Editing a nanobody against ParE

The target is ParE, a plasmid stabilization system protein from Algoriphagus.

Target sequence: MRIHFTEEAWNSLDKTTDFYLFELDIPAFIVDKIIRELLKKVQLLVENPYLGQKEPFLSHLGKNHRRIFYMNIKIIYRIEEDELYITDFFDSRQNPSKMKS

Starting nanobody sequence: QVQLVETGGGLVQAGGSLRLSCAASGNISSIFLMGWFRQAPGKQRELVAAIFKSGRPAYADSVKGRFTISRDNTKGSVYLQMNSLKPEDTAVYYCAAYSITDTVELTTYWGRGTQVTVSS

Modelled complex:
Amino acid sequence: MRIHFTEEAWNSLDKTTDFYLFELDIPAFIVDKIIRELLKKVQLLVENPYLGQKEPFLSHLGKNHRRIFYMNIKIIYRIEEDELYITDFFDSRQNPSKMKS
Amino acid sequence: QVQLVETGGGLVQAGGSLRLSCAASGNISSIFLMGWFRQAPGKQRELVAAIFKSGRPAYADSVKGRFTISRDNTKGSVYLQMNSLKPEDTAVYYCAAYSITDTVELTTYWGRGTQVTVSS
Repeated sequence: MRIHFTEEAWNSLDKTTDFYLFELDIPAFIVDKIIRELLKKVQLLVENPYLGQKEPFLSHLGKNHRRIFYMNIKIIYRIEEDELYITDFFDSRQNPSKMKS
Repeated sequence: QVQLVETGGGLVQAGGSLRLSCAASGNISSIFLMGWFRQAPGKQRELVAAIFKSGRPAYADSVKGRFTISRDNTKGSVYLQMNSLKPEDTAVYYCAAYSITDTVELTTYWGRGTQVTVSS
């Protein structure tokens, strides 16, 4: 199963990384570790693609978006044609209306 | 692989300016974040400024208003314009790039560093 990052996923990782580094002032080596662990969670989905629960804030899109968590980060994904699409790395402390697919 | 080469360091009097350049080469399409770190003798390496894949800059509080990070979209080069330099800005400045590979792994690349010395 191949993993794809959507443009929205890249943008949200950007925003979450900035939030940690410069709003929360988390040391860079800690943020590096957080990102590494986050990516390990994404790898786990390859072996267990239905591990996550359906995401209710995106149910209106009808694309069966699912979620898993790492710390305060919601990893949003969907499965299409046996391929995994990561669509968001949303920090749950942000307004849920900022999630996109 | 990504290779990073810093240039533009040197000796400058307090209140002066320097412009650092970081040239990235190799498989640069996988880079989502580039930035500048600095390390003074006896201190830990600290983040100075970053520029994200979106093009948005961010700065440590100690350099806000004095330093400007920018990117040349055509070359993948990153620049740090350092104005109003102070003796406490004296350090080796390192360019760093954060890359997420096709195998969904974070790889960090570092340049060799360039010395910035600010005399009072």

The site on ParE is mostly helical. It mixes hydrophobic residues such as Trp10, Phe22 and Leu39 with the acidic Asp14, Asp18 and Asp32, and a strand adds Ile3 and Phe5. Every structure and binding effect here is computed, and none is measured.

Each mutant is made from the current lead, initially the starting nanobody. Edited residues always belong to the nanobody, which is numbered sequentially rather than by an antibody scheme.

Q: Tyr98 in CDR3 rests against ParE's Asp32. What comes of changing tyrosine 98 to lysine?

A: Predicted affinity holds about steady, and the edit is not kept. Lys98 forms a salt bridge with ParE's Asp32, but the nanobody's Thr108 loses its hydrogen bond to that residue, so gains and losses may cancel.

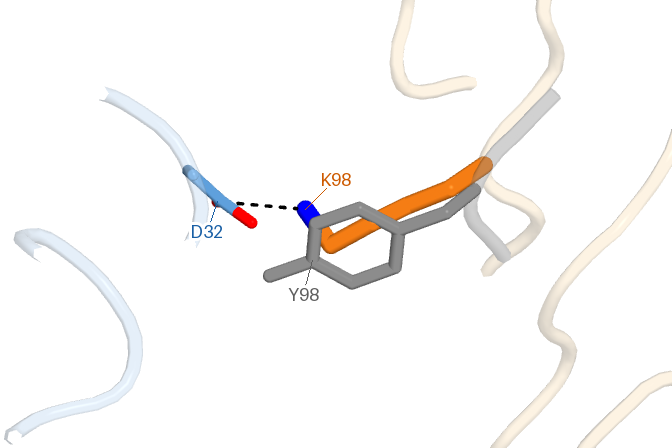
Tyrosine 98 to lysine beside ParE's Asp32, with the old side chain gray, the new one orange and the target blue. The close-ups each come from a single predicted structure, whose polar contacts are dashed; the text goes by what most predictions agree on, which may be fewer bonds.

Q: Lys53 in CDR2 lies against ParE's Trp10. How about lysine 53 to arginine?

A: Predicted binding is much the same, so the current lead stays. Arg53 still touches Trp10 and adds a salt bridge to ParE's Glu7, which may be worth little in competition with water.

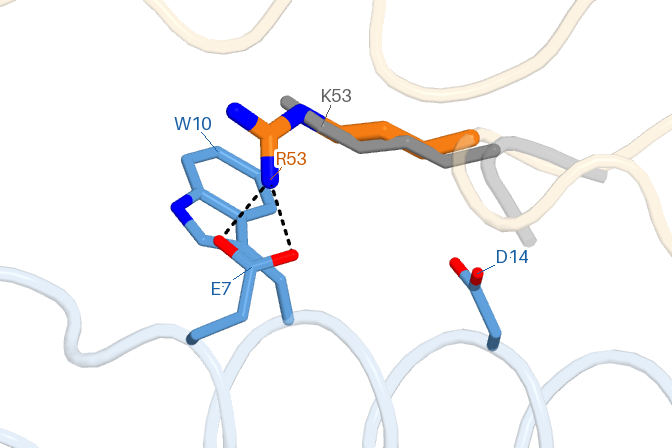
Lysine 53 to arginine, with ParE's Glu7, Trp10 and Asp14.

Q: In CDR3, Thr103 makes a backbone hydrogen bond to ParE's Gln43, and Val104 nestles among ParE's Ile3, Phe5, Leu39 and Val42. What do threonine 103 to tyrosine and valine 104 to leucine do?

A: Predicted affinity falls. Tyr103 loses the hydrogen bond, and Leu104 trades ParE's Leu39 for Gln43. Either larger side chain could be seating the loop less well.

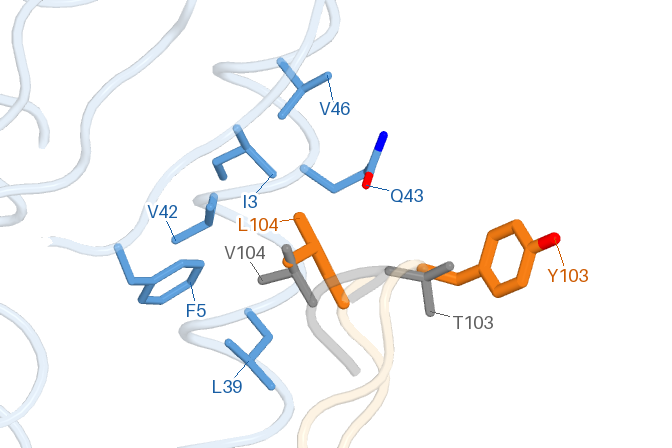
Threonine 103 to tyrosine and valine 104 to leucine, near ParE's Phe5, Leu39, Val42 and Gln43.

Q: Ala58 in CDR2 touches ParE's Phe22, and Tyr98 touches its Asp32. What follows from alanine 58 to phenylalanine with tyrosine 98 to tryptophan?

A: The pair is predicted to diminish binding sharply. No reliable bound arrangement emerges, so crowding by the larger rings is only a guess.

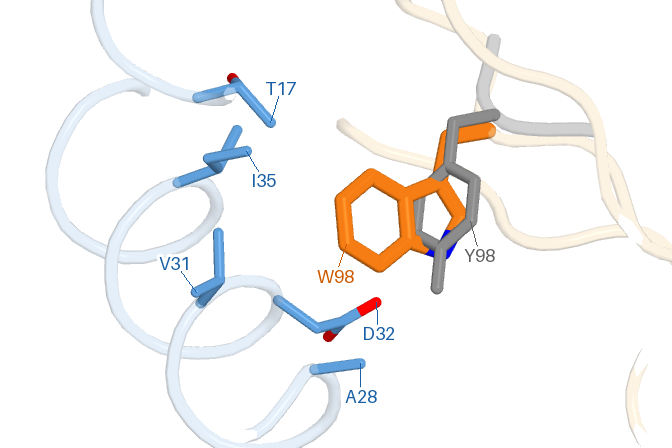
Tyrosine 98 to tryptophan, with ParE's Ala28, Val31, Asp32 and Ile35.

Q: Lys53 contacts ParE's Trp10, while Arg56 forms a salt bridge with its Asp18. What about lysine 53 to histidine and arginine 56 to aspartate?

A: Predicted affinity hardly moves, and neither edit is kept. Asp56 has no lasting contact, while His53 retains ParE's Trp10 and adds hydrogen bonds to its Glu7 and Asp14. These may offset the lost bridge, or the bridge may matter little.

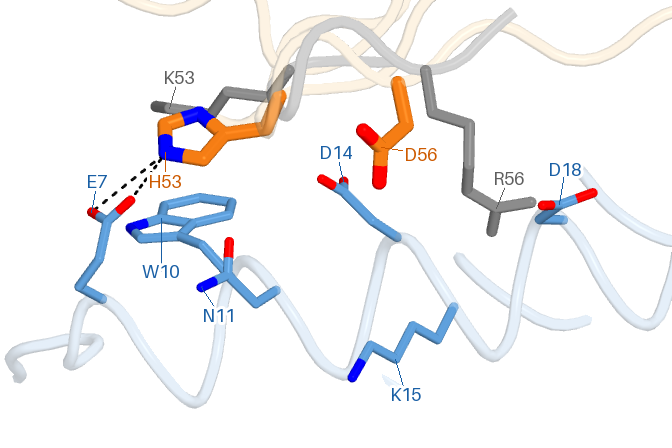
Lysine 53 to histidine and arginine 56 to aspartate, along ParE's Glu7, Trp10, Asp14 and Asp18.

Q: Leu33 in CDR1 only grazes ParE's Thr17. How does leucine 33 to arginine fare?

A: Predicted affinity rises, and this mutant becomes the current lead. Arg33 lies along ParE's Thr17 and forms a salt bridge with its Asp32. Although a few contacts disappear elsewhere, the long, positive side chain probably puts an underused position to work against an acidic surface.

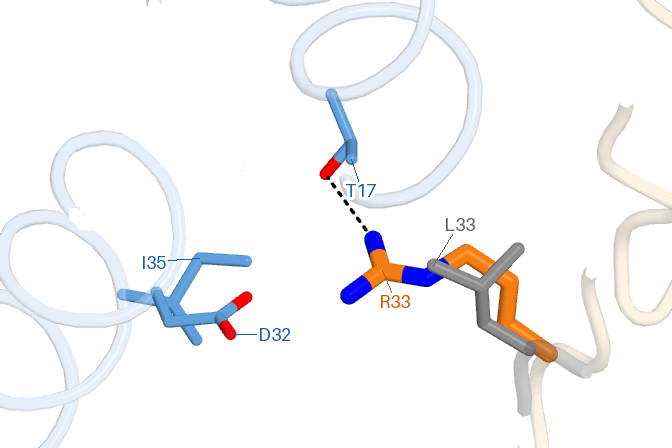
Leucine 33 to arginine, with ParE's Thr17, Asp32 and Ile35.

Q: Val104 now contacts ParE's Phe5, Leu39, Val42 and Gln43, with a backbone hydrogen bond to Gln43. What does valine 104 to isoleucine do?

A: Predicted affinity falls steeply, and the nanobody cannot be placed with confidence. Isoleucine is just one carbon larger, which suggests that this hydrophobic patch has little spare room.

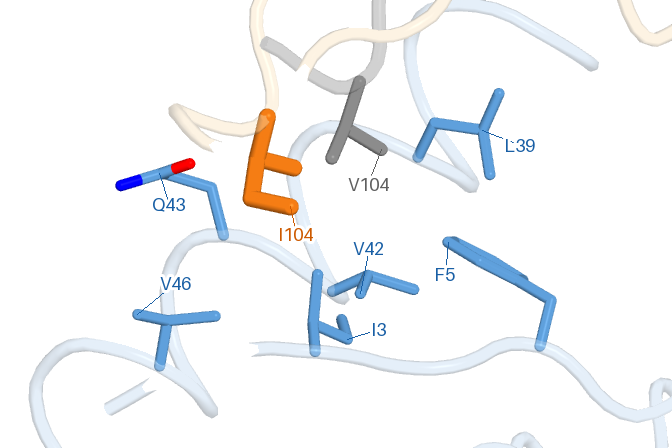
Valine 104 to isoleucine, among ParE's Phe5, Leu39, Val42 and Gln43.

Q: The nanobody's Phe32 leans on ParE's Trp10, and Ala58 on ParE's Phe22. What happens with phenylalanine 32 to asparagine and alanine 58 to valine?

A: Together they are predicted to diminish binding greatly, leaving no trustworthy pose. Lost hydrophobic contact at 32 and added bulk at 58 are both plausible causes.

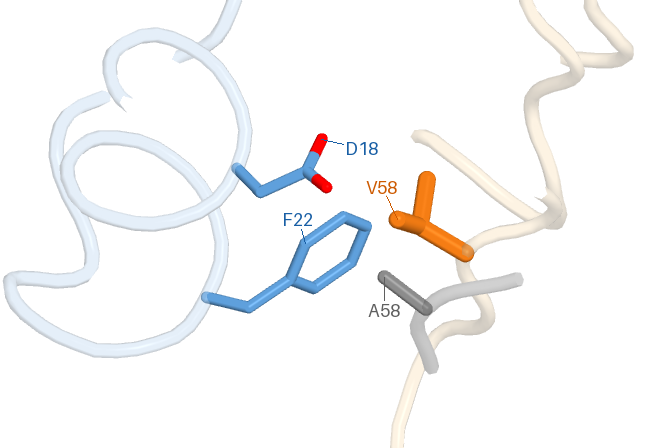
Alanine 58 to valine, beside ParE's Asp18 and Phe22.

Q: Arg33 engages ParE's Thr17 and Asp32, while Lys53 meets its Trp10 and Asp14. How about arginine 33 to asparagine with lysine 53 to arginine?

A: Predicted affinity falls a long way. Asn33 loses the salt bridge, Arg53 reaches ParE's Glu7, and the nanobody shifts, pulling its framework off ParE's Leu21 and Phe22. Since Arg53 alone is about neutral in the starting design, losing Arg33 is the likelier cause.

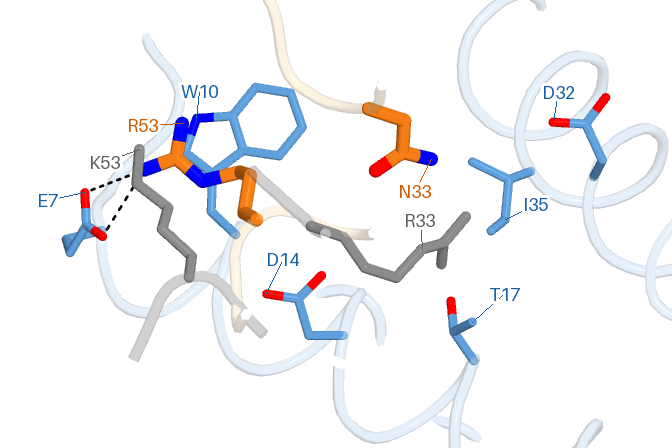
Arginine 33 to asparagine and lysine 53 to arginine, with ParE's Glu7, Trp10, Thr17 and Asp32.

Q: Ala58 sits against ParE's Phe22. What is the effect of alanine 58 to methionine?

A: This edit is predicted to diminish binding severely. The nanobody moves, placing Met58 against ParE's Leu21, Ala28, Val31 and Asp32, while its framework residues Phe37 and Leu47 lose ParE's Ala28 and Leu21, respectively. Methionine apparently cannot fit where alanine does, so its new contacts cost the original fit.

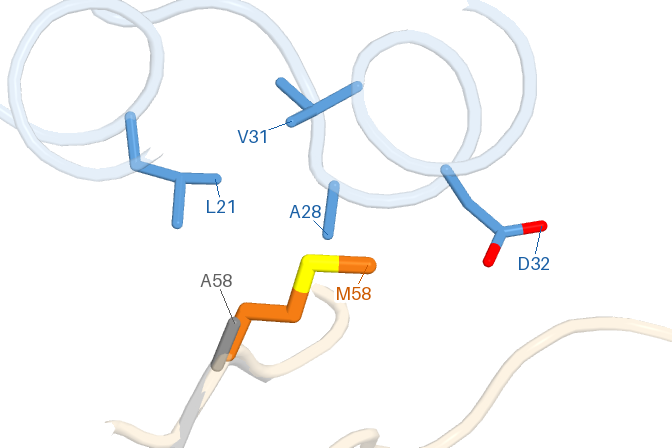
Alanine 58 to methionine near ParE's Leu21, Ala28, Val31 and Asp32, with the old binder overlaid on the mutant's pose.

Q: The nanobody's Phe32 and Ala58 touch ParE's Trp10 and Phe22, respectively. What comes of phenylalanine 32 to isoleucine and alanine 58 to glycine?

A: The pair is predicted to boost binding, and both edits join Arg33 in the current lead. Ile32 keeps the Trp10 contact. Gly58 only skims the target, while the nanobody's Phe52 now reaches ParE's Phe22. Removing the methyl group may let CDR2 settle better, though neither edit is tested alone.

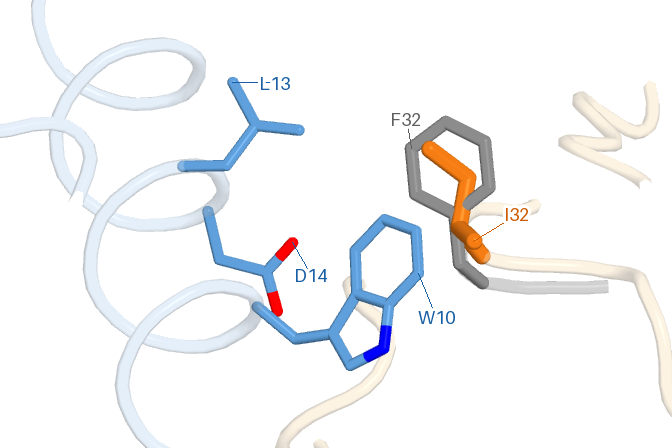
Phenylalanine 32 to isoleucine, with ParE's Trp10, Leu13 and Asp14.

Q: Phe52 spans ParE's Asp14, Thr17, Asp18 and Phe22. What about phenylalanine 52 to threonine?

A: There is a large fall in predicted affinity. Thr52 reaches only Asp14, the nanobody's Lys53 and Ser54 lose their backbone hydrogen bonds to that residue, and Lys53 leaves ParE's Trp10. The broad ring probably both covers the helix and positions its neighbors.

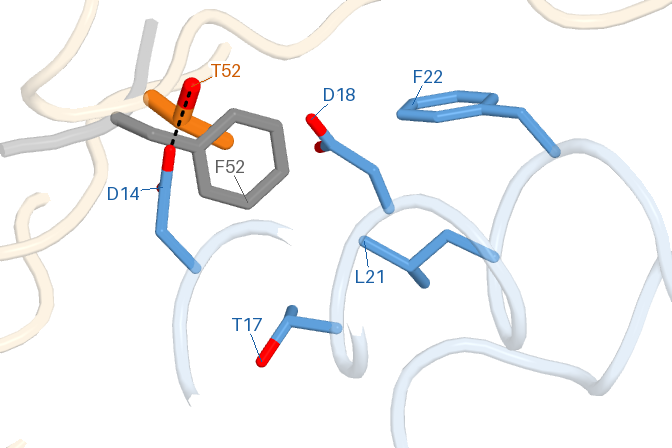
Phenylalanine 52 to threonine, facing ParE's Asp14, Thr17, Asp18 and Phe22.

Q: Lys53 touches ParE's Trp10 and, like Ser54, makes a backbone hydrogen bond to its Asp14. How do lysine 53 to asparagine and serine 54 to threonine fare?

A: They are predicted to diminish binding. Asn53 keeps its hydrogen bond, but Thr54 contacts ParE's Asn11 instead. Both Asn53 and the nanobody's Ile32 are out of contact with Trp10, so poorer coverage of that ring may contribute.

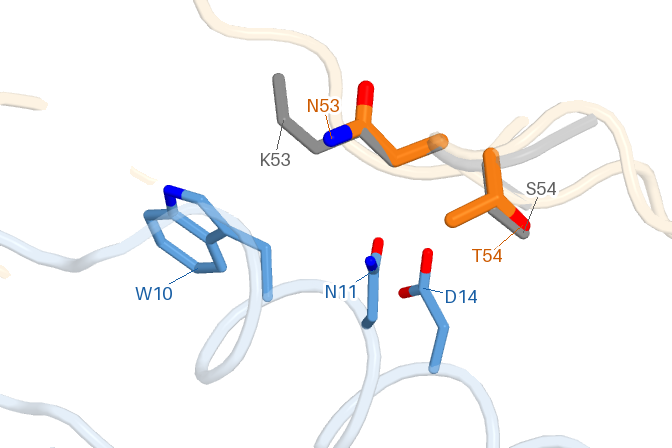
Lysine 53 to asparagine and serine 54 to threonine, with ParE's Trp10, Asn11 and Asp14.

Q: Ile32 rests on ParE's Trp10, and Gly58 brushes its Asp18 and Phe22. What do isoleucine 32 to valine and glycine 58 to tryptophan do?

A: Predicted affinity falls sharply, with no dependable pose to inspect. Given the methionine result, bulk at 58 is the main suspect.

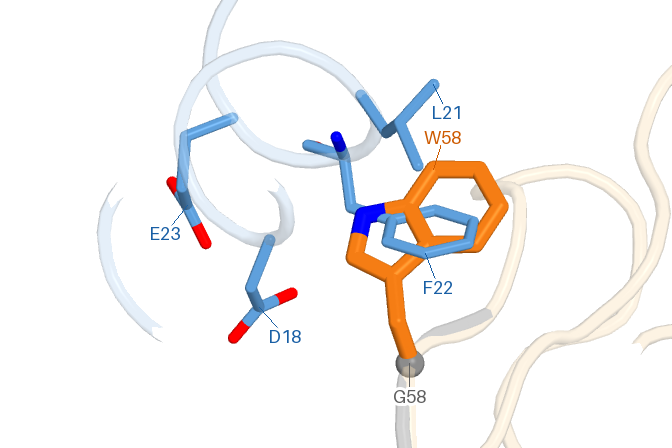
Glycine 58 to tryptophan, overlaid on the earlier design's pose near ParE's Asp18, Leu21, Phe22 and Glu23.

Q: Arg56 pairs with ParE's Asp18 near its like-charged Lys15, and Ile100 contacts its Trp10 and Leu39. What follows from arginine 56 to tyrosine and isoleucine 100 to arginine?

A: Predicted binding is far weaker, and the placement becomes uncertain. Another mutant loses Arg56 without net cost, so the likelier problem is a charge at 100 among hydrophobic partners.

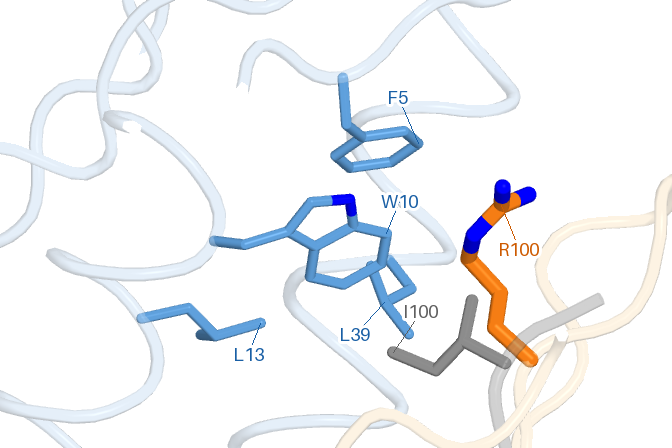
Isoleucine 100 to arginine, with ParE's Phe5, Trp10, Leu13 and Leu39.

Q: Gly58 and Tyr59 both lightly touch ParE's Phe22. How about glycine 58 to leucine with tyrosine 59 to arginine?

A: Predicted affinity falls heavily. Leu58 presses on Phe22 and Arg59 stays peripheral, while the framework loses ParE's Leu21, Phe22 and Ala28. Leucine may act as a wedge between the proteins.

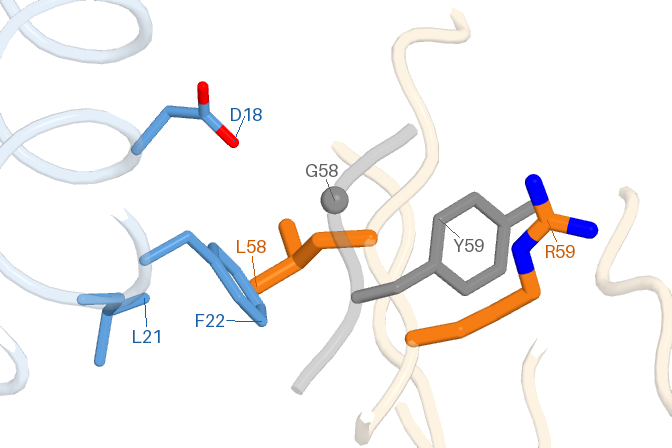
Glycine 58 to leucine and tyrosine 59 to arginine, near ParE's Asp18, Leu21 and Phe22.

Q: Gly58 makes glancing contact with ParE's Asp18 and Phe22. What does glycine 58 to tyrosine do by itself?

A: It is predicted to diminish binding greatly. Tyr58 finds no stable partner, and the framework again loses ParE's Leu21, Phe22 and Ala28. With no second edit involved, this strengthens the inference that a large side chain does not fit here.

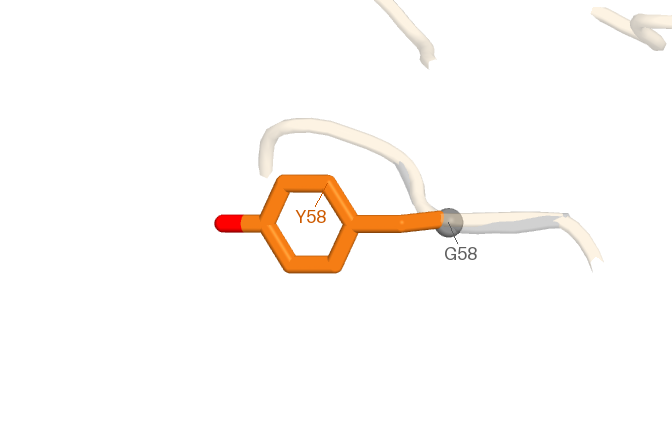
Glycine 58 to tyrosine, with the old binder overlaid on the mutant's pose.

Q: Phe52 covers ParE's Asp14, Thr17, Asp18 and Phe22, and Val104 meets its Phe5, Leu39, Val42 and Gln43. What happens with phenylalanine 52 to tyrosine and valine 104 to alanine?

A: Predicted affinity is essentially unchanged, and the current lead stays. Tyr52 gives up ParE's Phe22 but hydrogen bonds to its Asp18. Ala104 loses ParE's Phe5 yet keeps Leu39, Val42 and the backbone bond to Gln43. Both edits seem to preserve the essentials, though their effects could also offset.

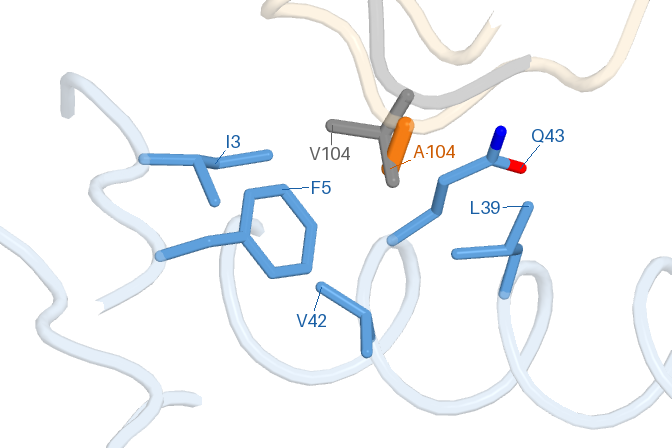
Valine 104 to alanine, among ParE's Phe5, Leu39, Val42 and Gln43.

Q: Starting from those same contacts, what about phenylalanine 52 to threonine with valine 104 to alanine?

A: Predicted affinity falls far below that of the current lead. Ala104 behaves as before, but Thr52 touches only ParE's Asp14, and the neighboring backbone hydrogen bonds vanish. This mutant differs from the previous one only at 52, which points to the missing ring.

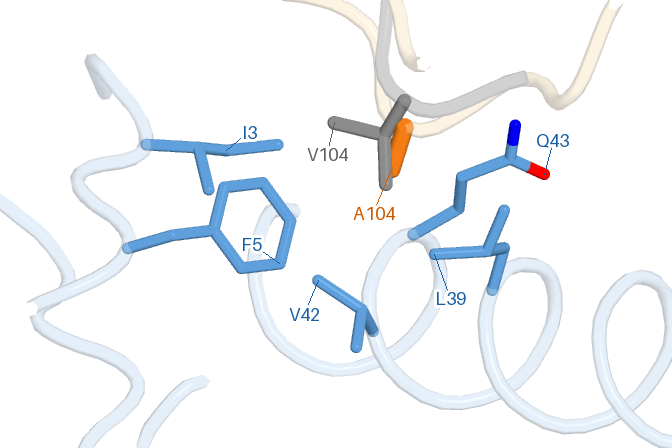
Valine 104 to alanine, with ParE's Ile3, Phe5, Leu39, Val42 and Gln43.

The best design overall carries phenylalanine 32 to isoleucine, leucine 33 to arginine and alanine 58 to glycine. Its predicted binding is far better than that of the starting nanobody, with moderate confidence in the modelled interface.

Final sequence: QVQLVETGGGLVQAGGSLRLSCAASGNISSIIRMGWFRQAPGKQRELVAAIFKSGRPGYADSVKGRFTISRDNTKGSVYLQMNSLKPEDTAVYYCAAYSITDTVELTTYWGRGTQVTVSS

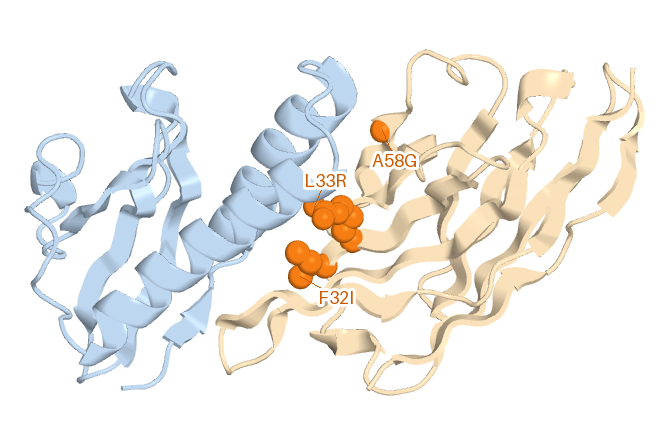
The final complex, with ParE pale blue, the nanobody pale orange and side chains that differ from the start as orange spheres.

Against ParE, the predictions favor a nanobody with arginine at 33 to reach the target's Asp32 and an aromatic ring at 52 to lie along the helix around the target's Thr17. They also favor a tiny residue at 58, glycine in the best design, which appears to keep the framework's Phe37 and Leu47 against ParE's Leu21, Phe22 and Ala28. Hydrophobic residues at nanobody positions 32 and 100 seem to suit ParE's Trp10, as does a side chain at 53 that can reach it, though that evidence comes largely from paired edits. Position 104 appears best kept small and nonpolar for the patch around ParE's Leu39 and Val42.

The predictions disfavor bulk at nanobody position 58, growth beyond valine at 104, loss of the ring at 52 and probably a charge at 100. Extra salt bridges are no guarantee, since those from 53 and 98 bring no predicted gain. A new contact seems to pay only when the surrounding fit survives.